The surface this nanobody covered on cyanobacterial CheW was assembled from a loop near the start of the chain, two short helices with the loops that follow them, and a little adjoining strand. It mixed hydrophobic side chains with polar groups and exposed backbone.

Target: MKILHFPIGSLQLGLPLTQVQKVIPQPTVFSSGQKPIGLAHFEDQEVVVLDLHQHLFGHPSPTPATHLIVVKTAAELYGLPCPGMPTLVDVPPEQMRQIPPTYRQADTLGLASHVARLADNTTTLFLLDSQRLNSLCVPSPGL

Starting nanobody: QVQLQESGGGLVQAGGSLRLSCAASGNVYNFPNMGWYRQAPGKEREFVAAISYVGRTKYADSVKGRFTISRDNAKNTVYLQMNSLKPEDTAVYYCASFFTGYWGQGTQVTVSS

This is the structural model for those sequences.
Amino acid sequence: MKILHFPIGSLQLGLPLTQVQKVIPQPTVFSSGQKPIGLAHFEDQEVVVLDLHQHLFGHPSPTPATHLIVVKTAAELYGLPCPGMPTLVDVPPEQMRQIPPTYRQADTLGLASHVARLADNTTTLFLLDSQRLNSLCVPSPGL
Amino acid sequence: QVQLQESGGGLVQAGGSLRLSCAASGNVYNFPNMGWYRQAPGKEREFVAAISYVGRTKYADSVKGRFTISRDNAKNTVYLQMNSLKPEDTAVYYCASFFTGYWGQGTQVTVSS
């Protein structure tokens, strides 16, 4: 499986290439009033920008984003800012595993459904689930 | 260079309290999600509690209402306040950085009847 690899902080994240519409230079992002969420325009389409570093750490990355990964979902186009050109990796299906339910209990981030071990045997990618991206737009309970 | 160091384990009577600490070294961006797992002899390691950098928490049902996880980002330290301890809470407690794969060496908690 071809996977687009990019870092957020020290997390090594991946997206299946089939879910990626395009990688573009970072566009102008307009504020939505909620800091992890912004708006951008791409080829006459609106893109909902999800700042994963802001989501994870409560503040923007000290490293400016240089690219936007445009993700196609059933509901919306999402954009994920990243600090450099994402890299393409090829991961054999036998190195892809669903995160066990017992470890899902610890997942306060809600980002990934699977993990993949890269060919170097030292790098673990956390595979984003594009169906979970809309959950990042929902405010915390008790608001 | 990332290290997780647990402290605060020990022997306590049932109904008692303990506070575990986990001091993390290294870049704060290695620790978006931290938590505690425990392992009793002959059992699989089980989830106890987790906290994100921004303060979102999760608890195992068996500890909900008795244990409280917190963190101090300035000190890069995570705490587990354990109240109303039961003999079933006896285990080695491990600090972990979920998604980045760092684990501590564990601290023993023993709850006597």
């Amino acid at each position: 499986m071809k996977i687009l690899h990019f870092p957020i902080g020290s997390l090594q994240l991946g997206l299946p290439l089939t879910q990626v519409q395009k990688v573009i230079p970072q566009p102008t992002v307009f504020s939505s009033g909620q800091k992890p969420i912004g708006l951008a325009h791409f080829e006459d389409q609106e893109v909902v920008v999800l700042d994963l570093h802001q989501h994870l750490f409560g503040h923007p990355s000290p490293t400016p984003a240089t690219h936007l990964i445009v993700v196609k979902t059933a509901a919306e186009l999402y954009g994920l800012p990243c600090p450099g050109m994402p890299t393409l990796v090829d991961v054999p299906p036998e190195q892809m595993r669903q995160i066990p339910p017992t470890y899902r209990q610890a997942d306060t981030l809600g980002l990934a459904s699977h993990v993949a071990r890269l060919a170097d045997n030292t790098t673990t990618l956390f595979l984003l689930d594009s169906q979970r991206l809309n959950s990042l737009c929902v405010p915390s309970p008790g608001l | 260079q990332v290290q997780l160091q647990e402290s605060g384990g020990g022997l306590v009577q049932a109904g008692g309290s303990l506070r575990l600490s986990c001091a993390a070294s290294g870049n704060v961006y290695n620790f978006p999600n931290m938590g505690w797992y425990r392992q009793a002899p002959g059992k699989e390691r089980e989830f106890v509690a987790a906290i994100s950098y921004v303060g979102r928490t999760k608890y195992a049902d068996s500890v909900k209402g008795r244990f409280t996880i917190s963190r101090d980002n300035a000190k890069n330290t995570v705490y587990l306040q354990m109240n109303s301890l039961k003999p079933e809470d006896t285990a080695v407690y491990y600090c972990a950085s979920f998604f980045t794969g760092y684990w501590g060496q564990g601290t023993q908690v023993t709850v006597s009847s």

Residues are numbered sequentially along each chain, not by an antibody scheme. All structures and changes in binding were computed, and none was measured in the lab. Each mutant was made from the best design so far and compared with it.

The first mutant, N30G, removed a CDR1 asparagine that hydrogen-bonded to target Ser10. As a result, predicted affinity decreased. The mutant could not be placed reliably on the target. Glycine has no side chain to offer the serine, and it may also have loosened the loop.

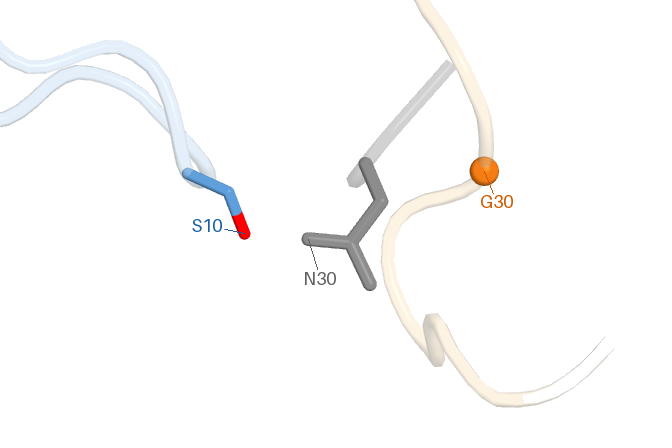
N30G near target Ser10, laid onto the earlier design's pose, with the old side chain gray, the new one orange and the target blue. The close-ups each come from a single predicted structure, whose polar contacts are dashed; the discussion ignores those that don't recur across predictions.

N33V replaced a CDR1 asparagine that hydrogen-bonded to the target's Ala106 backbone and to Thr108, while resting against Thr108 and Leu109. The substitution greatly reduced predicted affinity and left the binding position uncertain. Valine is similar in size but has no polar side-chain atoms, so the likely cost was both hydrogen bonds.

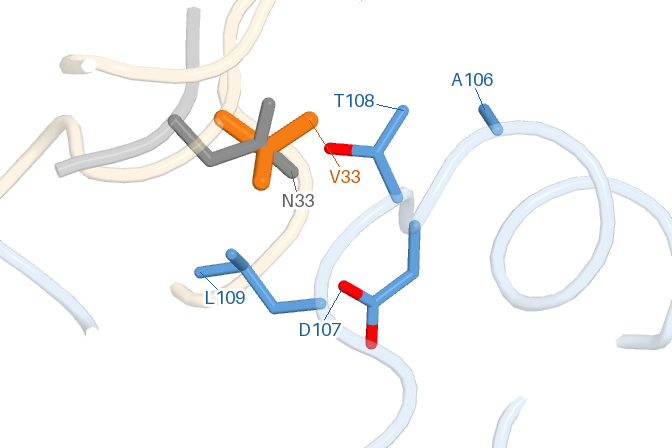
N33V beside target Ala106, Asp107, Thr108 and Leu109.

P32Y changed the neighboring proline, which nestled among target Leu11, Phe57 and Leu109. With P32Y, the binder was expected to bind much less tightly, and no trustworthy arrangement emerged. Tyrosine was probably too bulky for this hydrophobic niche, and proline's restraint on the CDR1 backbone was gone too.

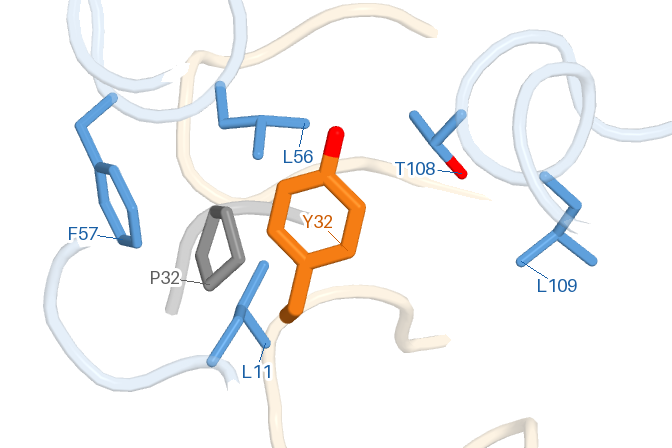
P32Y among target Leu11, Leu56, Phe57, Thr108 and Leu109.

I51R put a long, charged side chain in CDR2, where isoleucine only grazed target Thr108. Once it was engineered in, the binder was predicted to be a tighter partner, and I51R was carried forward. Arginine also only grazed Thr108, so the contacts did not explain the gain. An indirect effect on CDR2 was possible.

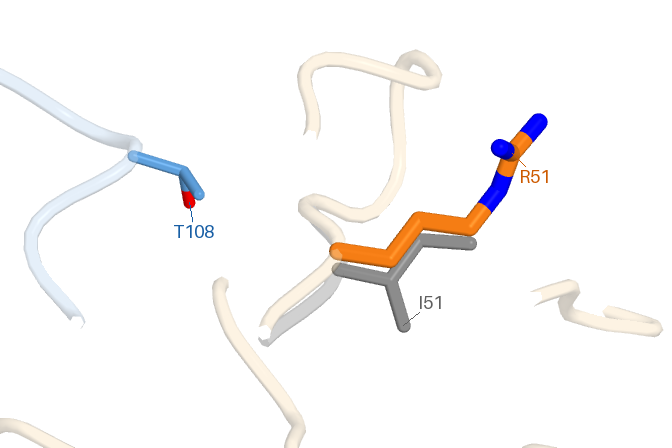
I51R near target Thr108.

V54N altered a CDR2 valine that lay against target Phe57. Relative to the best design so far, it was predicted to be highly detrimental to binding, and the complex was poorly defined. A polar amide was presumably a poor replacement for valine's methyl groups against an aromatic ring.

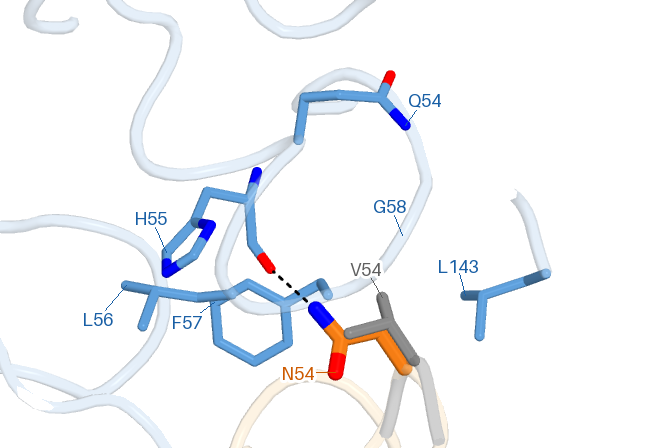
V54N with target Phe57 and nearby residues, including His55 and Leu56.

N33K returned to the asparagine that bonded to the target's Ala106 backbone and Thr108 and touched Leu109. When binding was computed, this mutant bound far less strongly than the best design so far, with no dependable placement. Lysine can donate hydrogen bonds, but it is long and charged. Together with the valine result, this suggested a need for a short, neutral, polar side chain.

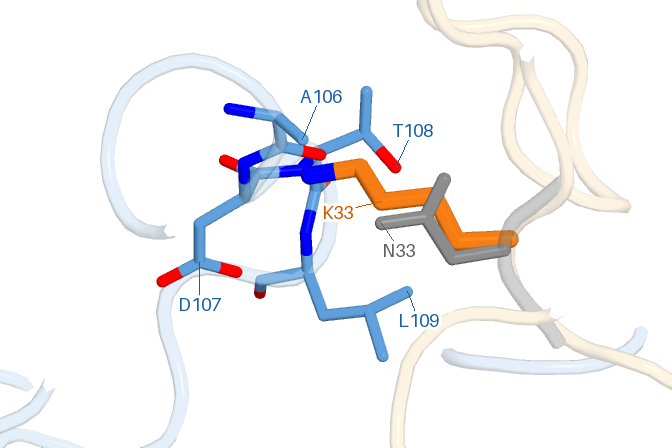
N33K laid onto the earlier design's pose, beside target Ala106, Asp107, Thr108 and Leu109.

R51N shortened the CDR2 arginine that brushed target Thr108. As a result, predicted affinity fell, and arginine stayed. Asparagine made the same marginal contact, leaving the difference unexplained, although polarity alone was evidently not enough.

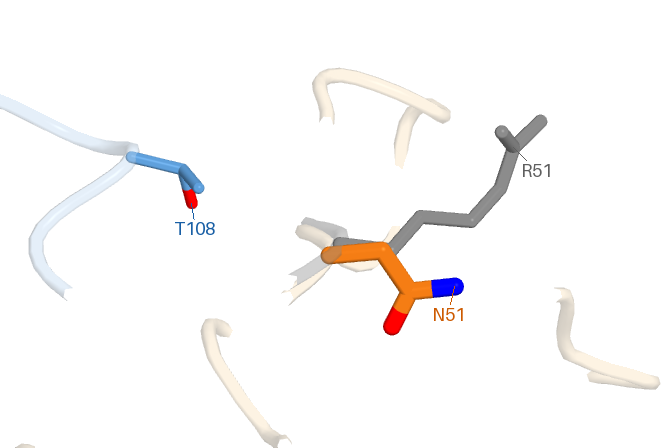
R51N near target Thr108.

F99V removed a CDR3 ring that sat against target Asp107, Leu109 and Phe126. The substitution reduced predicted affinity, and the mutant's position on the target was unresolved. Valine is hydrophobic but probably too short to fill the space among these residues.

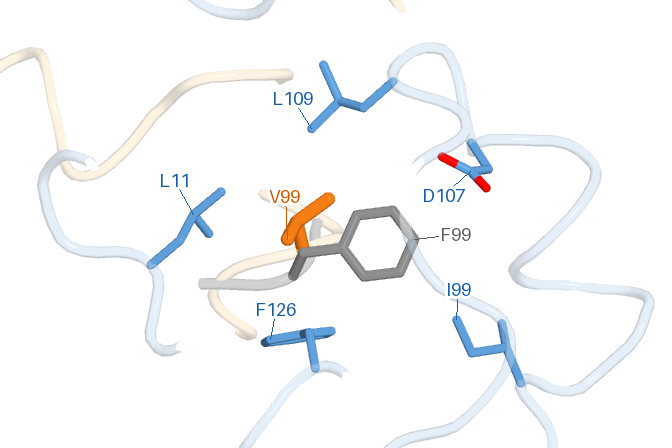
F99V among target Leu11, Ile99, Asp107, Leu109 and Phe126.

Y29T replaced a CDR1 tyrosine that lay across target His53, Phe57, His59 and Pro62 and formed a backbone-to-backbone hydrogen bond with Ser10. With Y29T, the binder was expected to bind far less tightly. No reliable complex was obtained. Threonine has a hydroxyl too, but presumably could neither reach as far nor cover this cluster of rings.

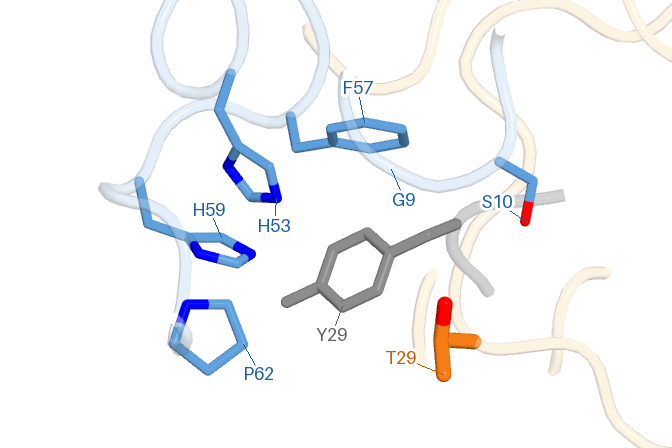
Y29T laid onto the earlier design's pose, with target Gly9, Ser10, His53, Phe57, His59 and Pro62.

Y53L exchanged a CDR2 tyrosine that leaned on target Phe57. Carrying leucine there, the binder was predicted to be a much looser partner, without a well-defined docking position. Hydrophobicity alone seemed insufficient, and the flat ring or its hydroxyl may have been needed.

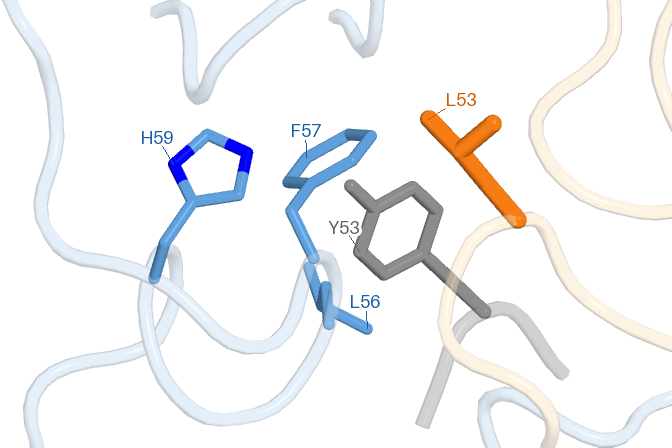
Y53L beside target Leu56, Phe57 and His59.

F98V shrank a CDR3 phenylalanine that contacted target Tyr103 and Ala106. Relative to the best design so far, it was predicted to be highly beneficial for binding, and it was kept alongside I51R. Valine retained only the Tyr103 contact. However, binder Phe99 now reached target Ala106, and binder Arg56 gained a hydrogen bond to target His55. The larger ring may have been crowding the interface, so that trimming it let the binder settle more closely.

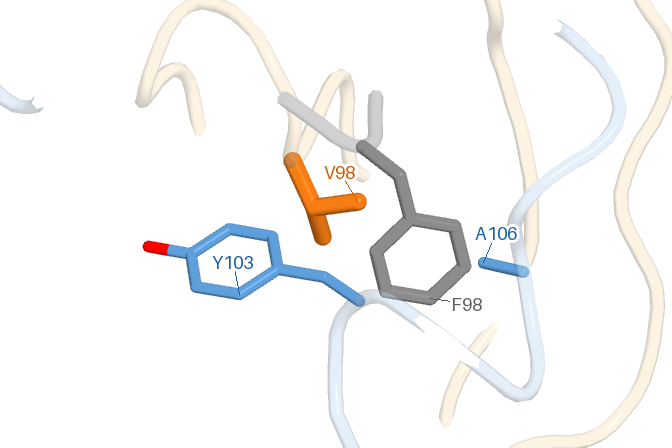
F98V beside target Tyr103 and Ala106.

F31G deleted a CDR1 ring that made only slight contact with target Phe57. In the computed assessment, the mutant bound far less strongly than the best design so far and had no convincing placement. So small a contact hardly explained the loss. Phe31 may instead have braced CDR1, which glycine would leave more flexible.

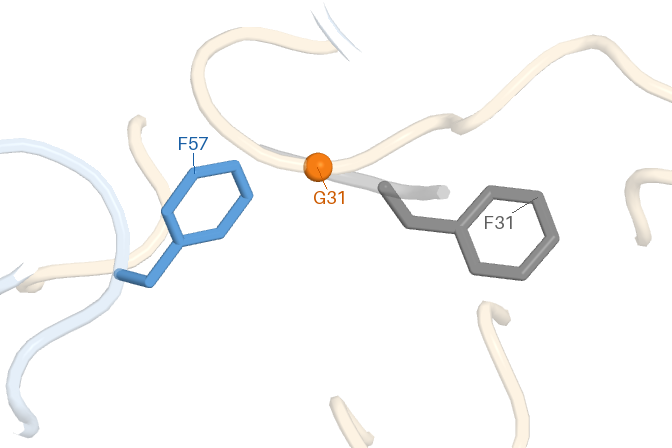
F31G near target Phe57.

F99L revisited the CDR3 phenylalanine, which by then touched target Tyr103, Ala106, Asp107, Leu109 and Phe126. As a result of the mutation, predicted affinity dropped sharply. Leucine kept Tyr103, Leu109 and Phe126 but lost Ala106 and Asp107. Binder Lys58 gained a hydrogen bond to the target's Arg104 backbone, while binder Asn33, Tyr37 and Arg56 lost contacts with target Leu109, Thr102 and His55, respectively. As with valine, a smaller aliphatic group apparently could not stand in for the broad ring.

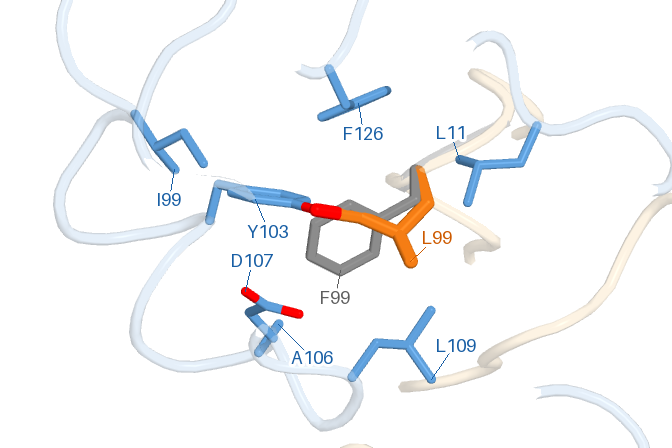
F99L among target residues including Tyr103, Ala106, Asp107, Leu109 and Phe126.

Y29F removed only the hydroxyl from the CDR1 tyrosine, which now hydrogen-bonded to target His59 in addition to its earlier contacts. The substitution greatly reduced predicted affinity. Phenylalanine preserved the backbone bond to target Ser10 and the packing with His53, Phe57, His59 and Pro62, but lost the hydrogen bond to His59. That bond was the likeliest cause. Read with Y29T, this suggested that the site needed both the ring and the hydroxyl at its tip.

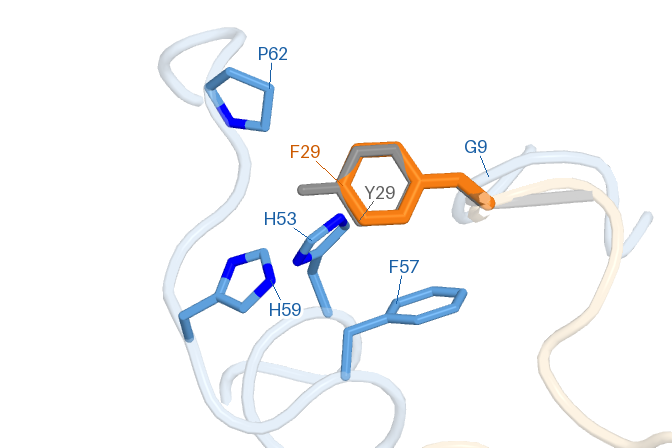
Y29F among target Gly9, His53, Phe57, His59 and Pro62.

Y102F took the hydroxyl off a CDR3 tyrosine that skimmed target Ser10. With Y102F, the binder was expected to bind about as tightly, and the mutation was not adopted. Phenylalanine made no consistent target contact, so this peripheral hydroxyl probably contributed little. The bond from binder Arg56 to target His55 also vanished, at no evident cost.

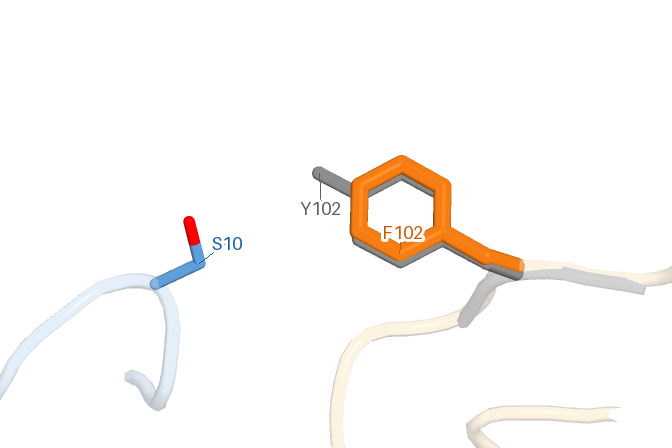
Y102F near target Ser10.

T57Q lengthened a CDR2 residue that just reached target Thr108. With glutamine engineered in, the binder was predicted to be an essentially unchanged partner, and threonine was retained. Glutamine's contact was equally faint, consistent with a tolerant position at the rim. Binder Arg56 again lost its bond to target His55, suggesting that this bond was not the main benefit of F98V.

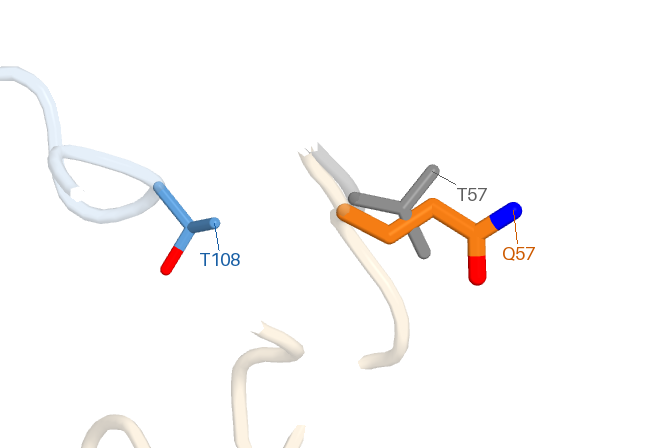
T57Q near target Thr108.

T100S removed a methyl group from a CDR3 threonine that pressed against target Ser10. Relative to the best design so far, it was predicted to be strongly detrimental to binding. Serine formed a hydrogen bond to target Ser10, but binder Asn30 lost its own bond to that residue. Binder Tyr37 also lost its packing against target Thr102, and binder Arg56 its bond to target His55. The new bond may merely have displaced an existing one, at the price of threonine's snug fit.

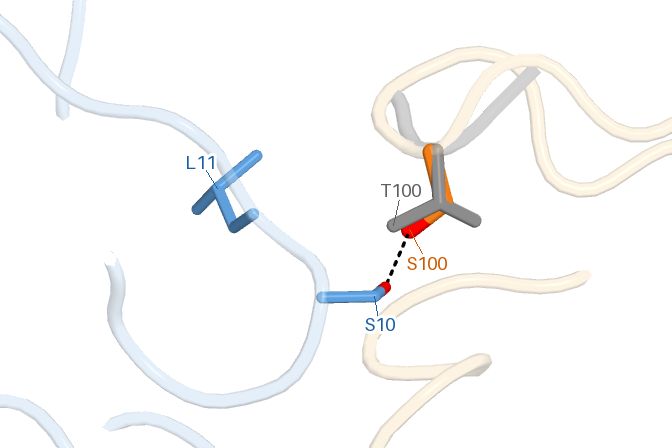
T100S beside target Ser10 and Leu11.

R51T put a small, branched residue in place of the arginine at the edge of target Thr108. When binding was modelled, the mutant bound less strongly than the best design so far. Threonine still grazed Thr108, while binder Arg56 and Val98 lost their contacts with target His55 and Tyr103, respectively. Arginine had thus outperformed isoleucine, asparagine and threonine, perhaps through its length or charge, though its own contact did not show why.

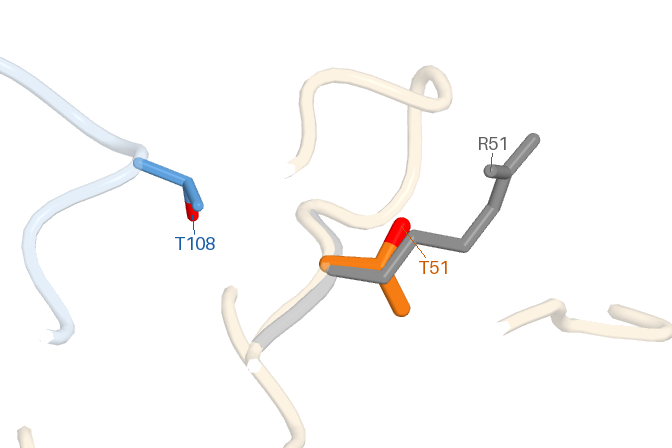
R51T near target Thr108.

The best design overall carried I51R and F98V. It was predicted to bind much better than the starting nanobody, with moderate confidence in the modelled interface.

Final nanobody: QVQLQESGGGLVQAGGSLRLSCAASGNVYNFPNMGWYRQAPGKEREFVAARSYVGRTKYADSVKGRFTISRDNAKNTVYLQMNSLKPEDTAVYYCASVFTGYWGQGTQVTVSS

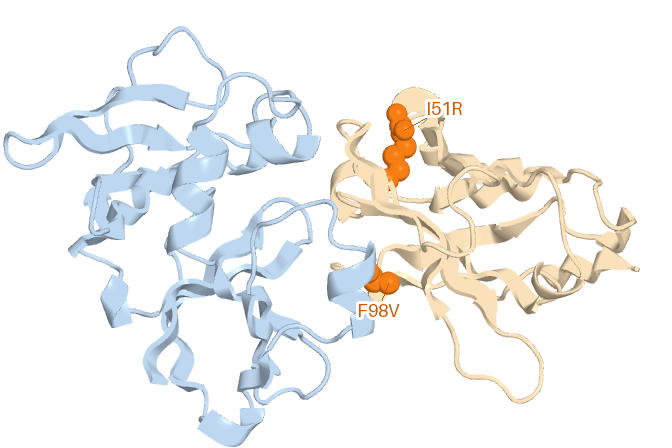
The final complex, with the target pale blue, the binder pale orange and the side chains changed by I51R and F98V as orange spheres.

The predictions favored a binder that surrounded target Phe57 with the rings of Tyr29 and Tyr53 and the compact hydrophobic side chains of Pro32 and Val54, with Tyr29's hydroxyl reaching target His59. Along the target's Tyr103 to Leu109 stretch, they favored a short amide at binder position 33 to bond with the Ala106 backbone and Thr108, a full aromatic ring at 99 extending to target Phe126, and the smaller valine at 98. Target Ser10 was best served by binder Asn30 and Thr100 together. Binder Phe31 and Arg51 were preferred despite scant contact, whereas positions 57 and 102 tolerated the modest changes tried. Binder Tyr37, Phe47, Ala50 and Lys58 also contacted the target but were never varied.

The changes to avoid, by these predictions, were glycine at binder positions 30 and 31, bulk at 32 or 98, a nonpolar or long charged residue at 33, a polar one at 54, and aliphatic replacements for the rings at 53 and 99. Even removing the hydroxyl of Tyr29 or the methyl of Thr100 carried a large predicted cost.